Scientist: A tryptophan lies among the helices at this site on our target, a bacterial response regulatory domain-containing protein. The binder is a nanobody.

The target sequence is: MSDMNMLNGKKVLAVDDEPDILAALVELLDMCEVVTASTFEEANELLISHDFDIAILDIMGVDGYGLLEIANRKSVPAVMLTAHAFTADNLVRTIKEGAYGYIPKEEITEIAAYLIDALNAQQKGENPWNAWQERLPSSYFERRWGAAWQDQDRDFWEQFKAGLKSRRTGKKKGPN

The starting design is: EVQLVESGGGLVQAGGSLRLSCVASGININLFLTAWYRQPPGNERDWVATIGYKGTDYADSVKGRFTVSRDNAKNTLYLQMNSLEPEDTATYYCWDGFNSIWGQGTLVTVSS

A model of the two together, with the target as the first chain:
């Protein structure tokens, strides 16, 4: 209840070339000021000319990684919402390129919760992937991509897990 | 624990050069997006330069004058600043995109 108040009046940029997805996001985020874009060029112009609290970016069809770079320059947290680019390689890239979440479109009805997690992490200066992994644990990906899905990027995943262990040992943020 | 520590700031005359360093601990700086930002006195924090997956990119105001690089063996991000102008006066911060954390900053003052 009080967590949903965090979204009240937040300005959200939603970028996707599928009109039904944009319509769904507007409806699901009716407590927010949602601005939609259906192309890279439109989204880029909006990011330059407006202030946003958070962005929702599709990867395919709108050059979502290009938009992620722009969002990062503007210090706008961005979550990636994707169907066709839901792969281990895209997850790794999304994390490496500074996104605040990676969400399958099948989870769209939960979008508000993912945005709250991202905004909380930004506000507190905390690793956004802790809350994300509780919603999409490694078993979720093992069922879809197989048990060896992390083998290709071993050093990356070791570093990622080390960051999560700091969060998973409770409420401490330092050595004590 | 992830830490970023900036250094190398100071007072320099217009036209001069400085090299800023950002030493990282608790994270392999080569694996994640990192960037330099600056905050001029009394103003918002502005993006300066990024180094990551697709190489380097720069704000228009610093292109051709500033160069971002990193030394993976020292886990250090650098910003080489040449042809400095008074408008470059700011506190300079490095940023880690994975943990969304900032360093404490290093002050650069460019006098005319």
């Amino acid at each position: 209840m009080s967590d949903m108040n965090m979204l009240n009046g937040k300005k959200v940029l939603a970028v996707d070339d599928e009109p039904d997805i944009l319509a769904a996001l507007v409806e699901l985020l009716d407590m927010c000021e949602v601005v939609t874009a259906s192309t890279f060029e439109e989204a880029n112009e909006l990011l330059i000319s407006h202030d946003f609290d958070i962005a929702i970016l599709d990867i395919m069809g709108v050059d979502g990684y290009g938009l992620l770079e722009i969002a990062n320059r503007k210090s706008v947290p961005a979550v990636m919402l994707t169907a066709h680019a839901f792969t281990a390689d895209n997850l790794v890239r999304t994390i490496k390129e500074g996104a605040y979440g990676y969400i399958p479109k099948e989870e769209i009805t939960e979008i508000a919760a993912y945005l709250i997690d991202a905004l909380n992490a930004q506000q507190k200066g905390e690793n956004p992937w802790n809350a994300w992994q509780e919603r999409l644990p490694s078993s979720y990906f093992e069922r879809r991509w197989g048990a060896a899905w992390q083998d290709q990027d071993r050093d990356f995943w070791e570093q990622f897990k080390a960051g999560l262990k700091s969060r998973r040992t409770g409420k401490k943020k330092g050595p004590n | 624990e992830v830490q970023l520590v900036e250094s190398g700031g100071g007072l320099v005359q217009a036209g001069g050069s400085l090299r800023l360093s950002c030493v990282a601990s608790g994270i392999n700086i080569n694996l994640f997006l990192t960037a330099w930002y600056r905050q001029p006195p009394g103003n918002e924090r502005d993006w300066v330069a990024t180094i990551g997956y697709k190489g380097t990119d720069y704000a228009d105001s610093v292109k051709g004058r500033f160069t971002v690089s990193r030394d993976n063996a020292k886990n250090t991000l650098y910003l080489q600043m040449n042809s400095l102008e008074p408008e470059d006066t700011a506190t300079y911060y490095c940023w880690d995109g994975f943990n969304s954390i900032w360093g404490q900053g290093t002050l650069v003052t460019v006098s005319s």

How do the two meet?

Colleague: Every structure and binding effect here is computed, not measured. Numbering runs sequentially along each chain rather than by an antibody scheme.

That tryptophan is target W129, and the binder's CDR3 loop sits against it. CDR1 meets target F156, Q159, K96 and E97, while CDR2 faces the charged target residues E69, R73, R93 and E97. The binder's framework adds Y37 and W47, beside target N72 and R73.

Scientist: Would swapping the starting design for the F98H variant improve our hit?

Colleague: No, it is predicted to be a major setback. Binder F98, in CDR3, nestles among target I95, N127, W129 and F160. With histidine there, no reliable bound arrangement emerges, so there are no new contacts to compare. A smaller, more polar ring probably suits this largely hydrophobic patch poorly. The starting design remains the current lead.

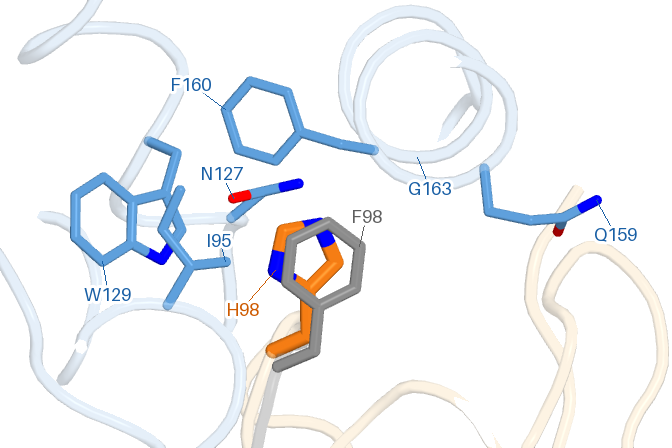
F98H is shown with the old side chain in gray, the new one in orange, and target I95, N127, W129 and F160 in blue. Each close-up shows one of several predicted models, with close polar atoms joined by dashes; the discussion ignores those that don't recur across predictions.

Scientist: Should L31I go into the affinity-maturation round?

Colleague: Yes, it boosts predicted binding, and this design becomes the current lead. In CDR1, leucine rests against target Q159. Isoleucine keeps that contact and also reaches target F156. The two are the same size, so the gain plausibly comes from branching that brings nonpolar surface up to the aromatic ring.

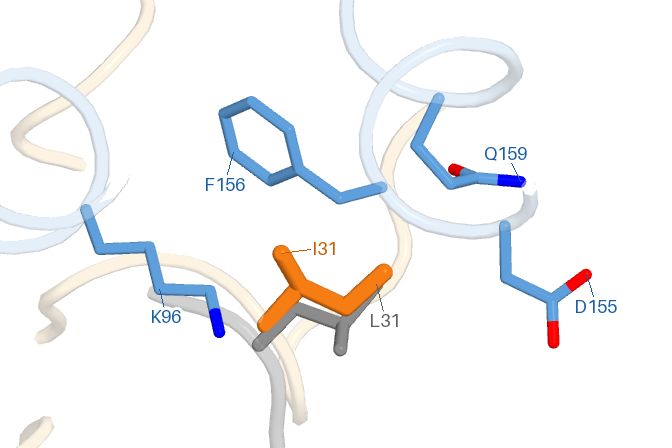
L31I is shown with target K96, D155, F156 and Q159.

Scientist: What would you expect if L33N were applied to the binder?

Colleague: Expect weaker binding, so leucine stays. This CDR1 residue makes a backbone-to-backbone hydrogen bond with target K96 and leans on target E97. Asparagine preserves the bond, which needs no particular side chain, but loses the E97 contact. Leucine's nonpolar bulk seems to matter.

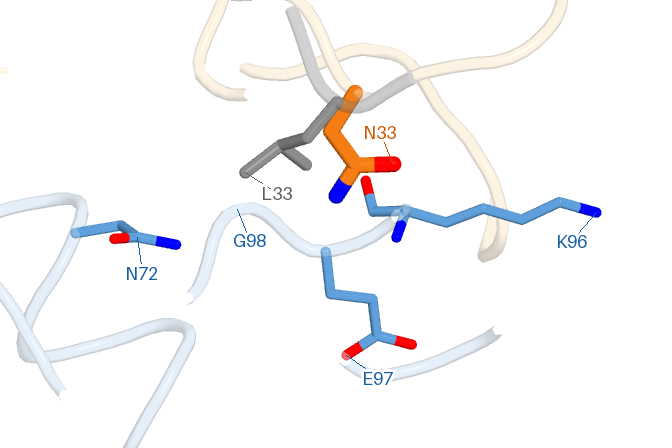
L33N is shown with target N72, K96, E97 and G98.

Scientist: Does N99D weaken binding?

Colleague: Yes, in the predictions it does, and it is dropped. Binder N99, in CDR3, hydrogen-bonds to target N127, but so does aspartate, so the contacts don't explain the loss. The added negative charge may be costly to shield from water.

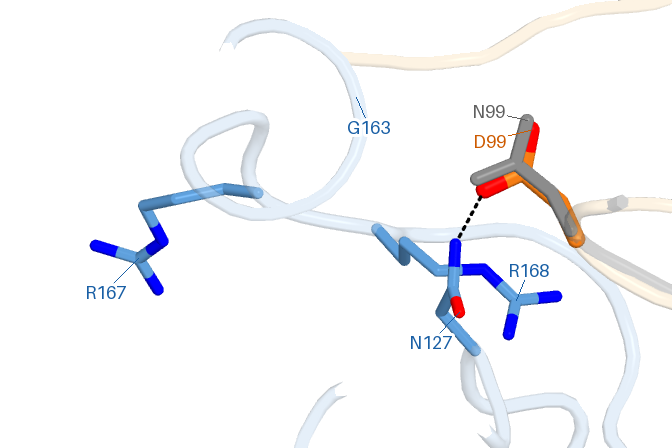
N99D appears beside target N127, G163, R167 and R168.

Scientist: Would the S100R variant be an improvement on the current lead?

Colleague: No, it is modelled as a lateral change, so serine stays. Binder S100, in CDR3, touches and hydrogen-bonds to target Y100. Arginine trades that bond for bonds to the backbone of target G98 and A99, and lies along target G98, Y100, E126 and P128. Meanwhile, binder W95 loses contact with target N72. The gains and losses may cancel.

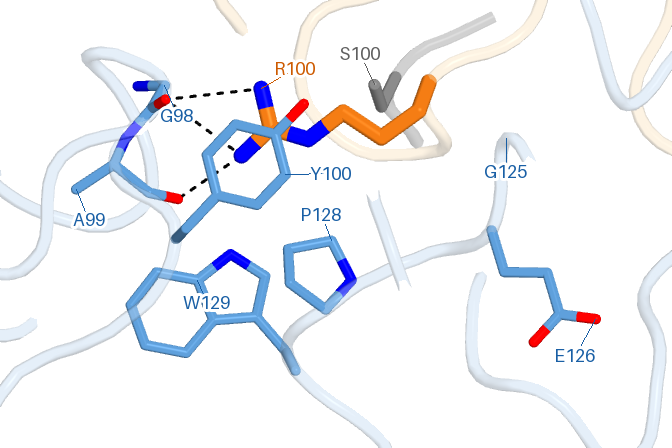
S100R is shown with target G98, A99, Y100, E126 and P128.

Scientist: Does Y53F belong in the maturation round?

Colleague: It is optional, since predicted binding is about the same, and the current lead keeps tyrosine. In CDR2, Y53 touches target R93, K96 and E97, whereas phenylalanine touches only E97. The hydroxyl and the wider contact apparently add little in this design.

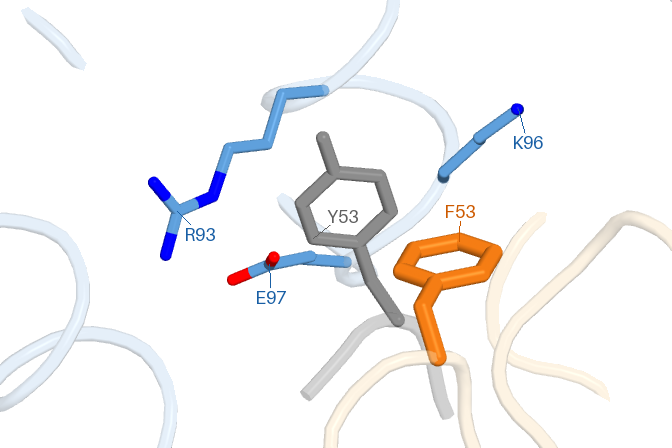
Y53F appears with target R93, K96 and E97.

Scientist: What should we expect from I101F?

Colleague: Expect roughly unchanged binding, so it isn't carried forward. Binder I101, in CDR3, only grazes target G125 and G170. The larger phenylalanine settles against target R168, but that contact may be too peripheral to matter.

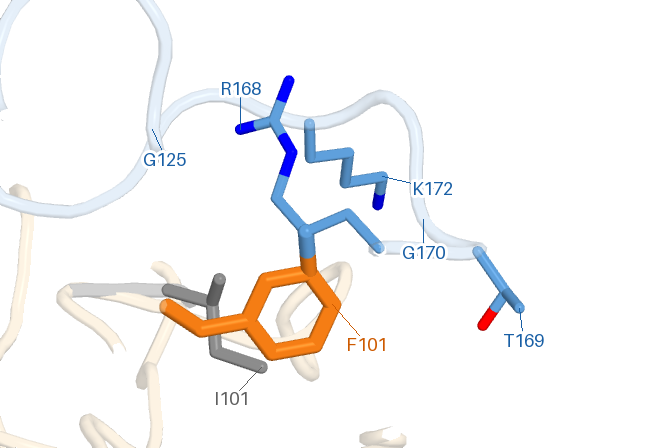
I101F is shown near target G125, R168 and G170.

Scientist: Does L33D weaken binding?

Colleague: Yes, predicted binding falls, and leucine stays. Aspartate keeps the backbone bond to target K96 and touches both K96 and E97, but it puts a negative charge beside that glutamate. Binder S100 also stops resting against target Y100. Repulsion may contribute, though neutral asparagine also loses ground, so the shared cause is more likely the loss of a nonpolar side chain.

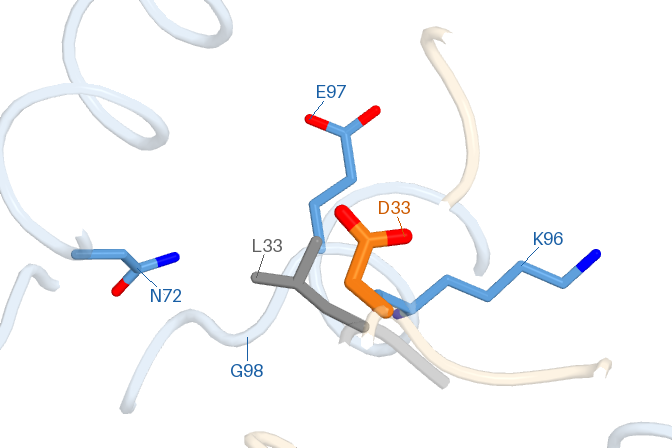
L33D is shown with target N72, K96, E97 and G98.

Scientist: Would swapping the current lead for the G52S variant improve our hit?

Colleague: Yes, it is a large predicted improvement, and the current lead now carries L31I and G52S. Neither glycine nor serine at this CDR2 position makes a lasting contact with the target, but the neighbours change. Binder Y53 gains a hydrogen bond to target E97 while leaving target R93, and binder K54 comes to lie against E97 and forms a salt bridge with it. Serine is less flexible than glycine, so it may hold the loop in a shape that presents both side chains to the glutamate.

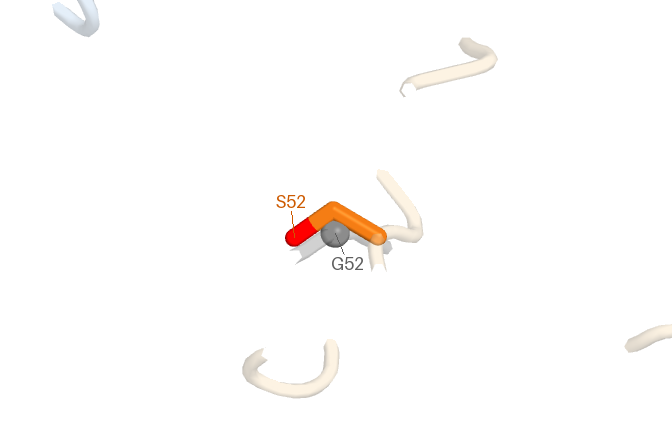
G52S is shown with no target residue close enough to be drawn.

Scientist: Should K54S go into the maturation round?

Colleague: No, it severely undermines predicted binding. Lysine has that salt bridge with target E97, despite lying near the positive target R93. The serine variant has only a backbone hydrogen bond to E97 here, and binder Y53 loses both its bond and its packing with E97. The charge pairing appears to be worth much more than any relief from R93.

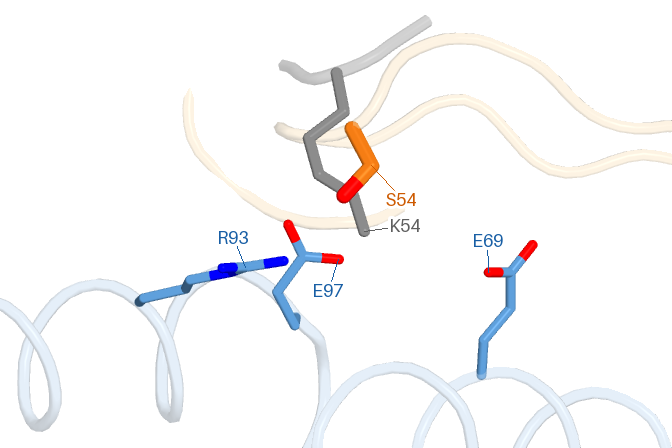
K54S appears with target E69, R93 and E97.

Scientist: What would you expect from L33N now that G52S is in place?

Colleague: Expect much weaker binding, so leucine is kept. Again the backbone bond to target K96 survives and the contact with target E97 goes. This time binder K54 also stops lying against E97, which suggests that leucine helps support the CDR2 arrangement around that glutamate.

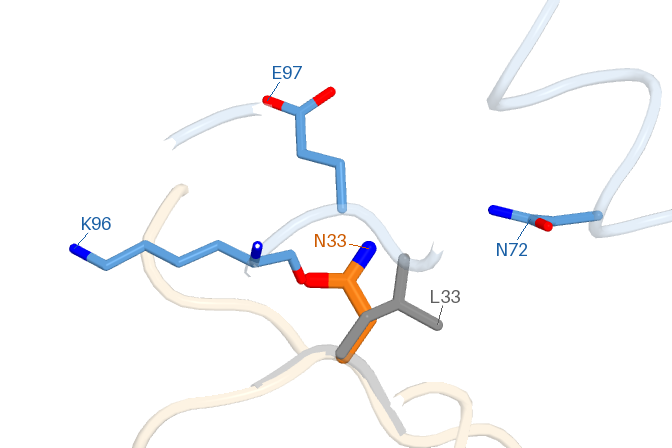
L33N is shown beside target N72, K96 and E97.

Scientist: And does L33D weaken binding in this background?

Colleague: Yes, the computed loss is large, and it is set aside. Aspartate retains the backbone bond to target K96 and touches K96 and E97, and binder N28 gains a backbone hydrogen bond to target Q159. However, binder Y53 slips off target K96, and binder K54 loses its packing with target E97. Both polar replacements seem to unsettle the neighbouring loop.

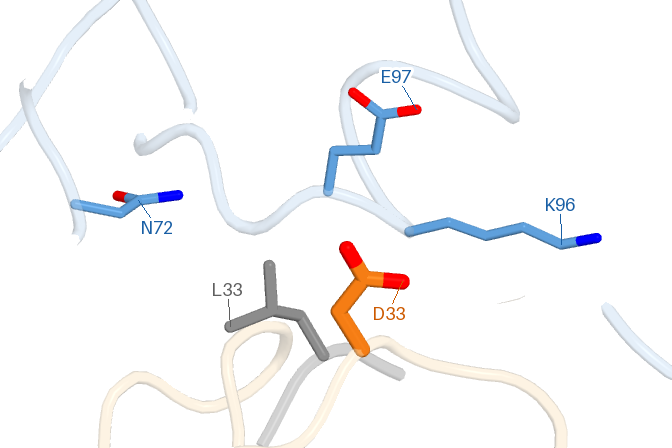
L33D is shown beside target N72, K96 and E97.

Scientist: Would moving to the G97Y variant improve our hit?

Colleague: No, it is a large predicted setback, so glycine stays. Binder G97, in CDR3, just brushes target G98. Tyrosine presses against target N72 and G98, but other contacts vanish: binder F32 with target I95, binder W95 with target N72, and the packing of binder S100 against target Y100. The bulky ring probably crowds its neighbours out of place.

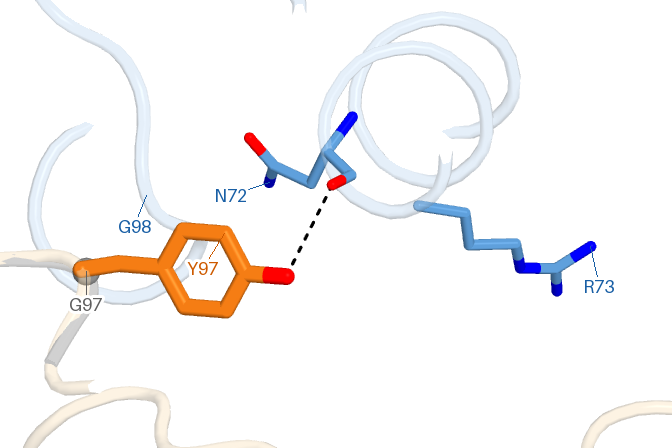
G97Y appears with target N72, R73 and G98.

Scientist: Should D57G be included in affinity maturation?

Colleague: It is optional, as modelled binding seems unaffected, and aspartate is retained. Binder D57, in CDR2, forms a salt bridge with target R73 but also sits near the negative target E69. Glycine makes no persistent contact. Removing an attraction and a repulsion together may leave the balance where it was.

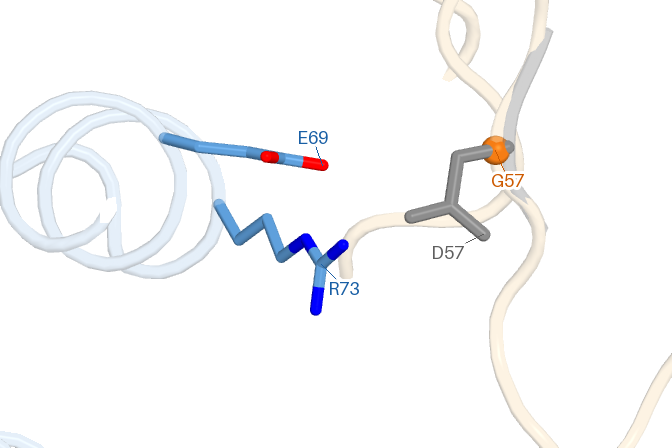
D57G is shown with target E69 and R73.

Scientist: What would you expect if S100Q were applied?

Colleague: Expect stronger binding, and this design becomes the current lead. Glutamine keeps serine's hydrogen bond and contact with target Y100, then adds a bond to the backbone of target G98 and a contact with target P128. Binder K54 loses its packing against target E97 but keeps the salt bridge. Arginine reaches target G98 and P128 too, so glutamine's advantage may be doing so without sacrificing the bond to target Y100 or the contact made by binder W95.

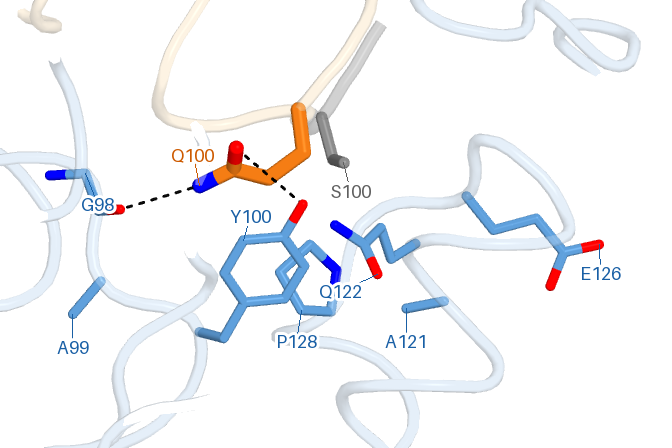
S100Q is shown with target G98, A99, Y100, E126 and P128.

Scientist: Does D57Q weaken binding?

Colleague: No, predicted binding looks unaffected, and the current lead stands. Glutamine replaces the salt bridge to target R73 and the like-charge approach to target E69 with hydrogen bonds to both. Since glycine also performs about as well as aspartate, this position seems to contribute little overall.

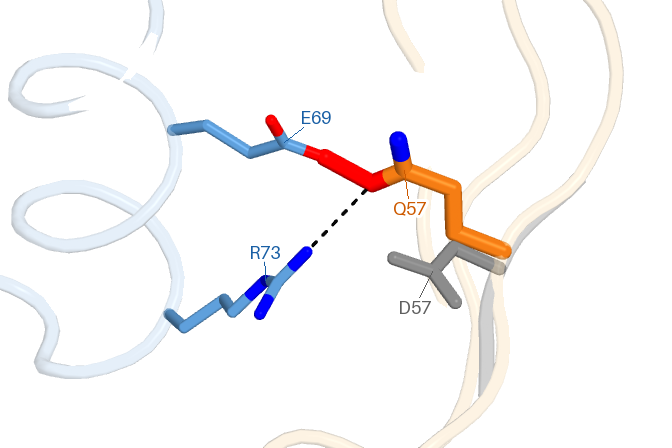
D57Q appears with target E69 and R73.

Scientist: Would swapping the current lead for the K54Y variant improve our hit?

Colleague: No, the prediction is a setback, so lysine stays. Tyrosine lies against target R93 and E97 but cannot form the salt bridge. Binder I31 gains a contact with target K96, yet binder Y53 loses its hold on target K96 and E97, hydrogen bond included. As with serine, replacing lysine appears to cost its neighbour's interactions as well as its own.

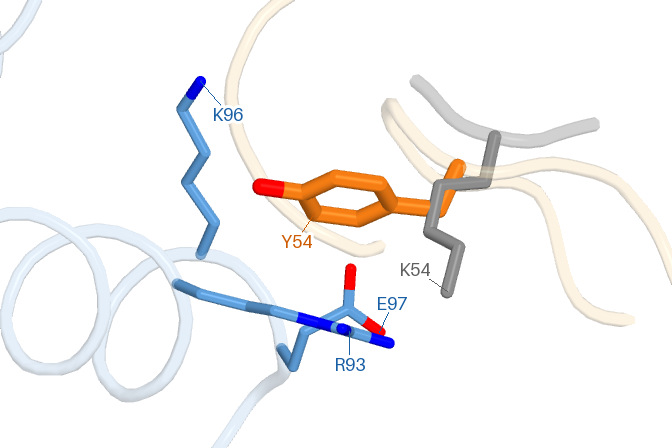
K54Y is shown with target R93, K96 and E97.

Scientist: Which design comes out best overall?

Colleague: The one carrying L31I, G52S and S100Q. It is predicted to bind far better than the start, and its interface is modelled with confidence.

Its sequence is: EVQLVESGGGLVQAGGSLRLSCVASGININIFLTAWYRQPPGNERDWVATISYKGTDYADSVKGRFTVSRDNAKNTLYLQMNSLEPEDTATYYCWDGFNQIWGQGTLVTVSS

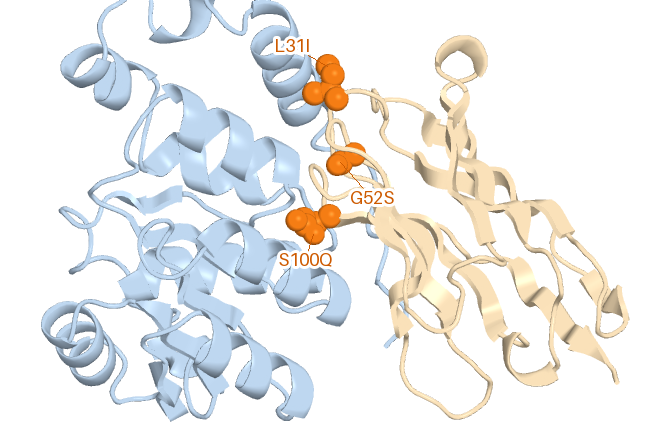
The whole final complex is shown with the target in pale blue, the binder in pale orange, and the side chains changed by L31I, G52S and S100Q as orange spheres.

Scientist: So what does this target want from a binder?

Colleague: In CDR3, the predictions favor a hydrophobic ring, binder F98, against target I95, W129 and F160. Beside it they favor neutral amides: binder N99 bonding to target N127, and binder Q100 reaching both target Y100 and the backbone of target G98.

Around target E97, they favor the binder's nonpolar L33 and positive K54, with S52 apparently shaping the loop so that K54 and Y53 can engage the glutamate. Binder I31 suits the surface formed by target F156 and Q159. The binder's framework also touches the target, through Y37 and W47 near target R73 and through R45, Y93 and W102 near target P175, though no mutation probes those contacts.

Binder positions 57 and 101 tolerate the replacements tried, as does position 53 before G52S is added. The predictions argue against histidine at binder position 98, a negative charge at 99, small polar side chains at 33, loss of the positive charge at 54, and a bulky ring at 97. They favor new contacts that leave the surrounding hydrogen bonds and the salt bridge to target E97 intact.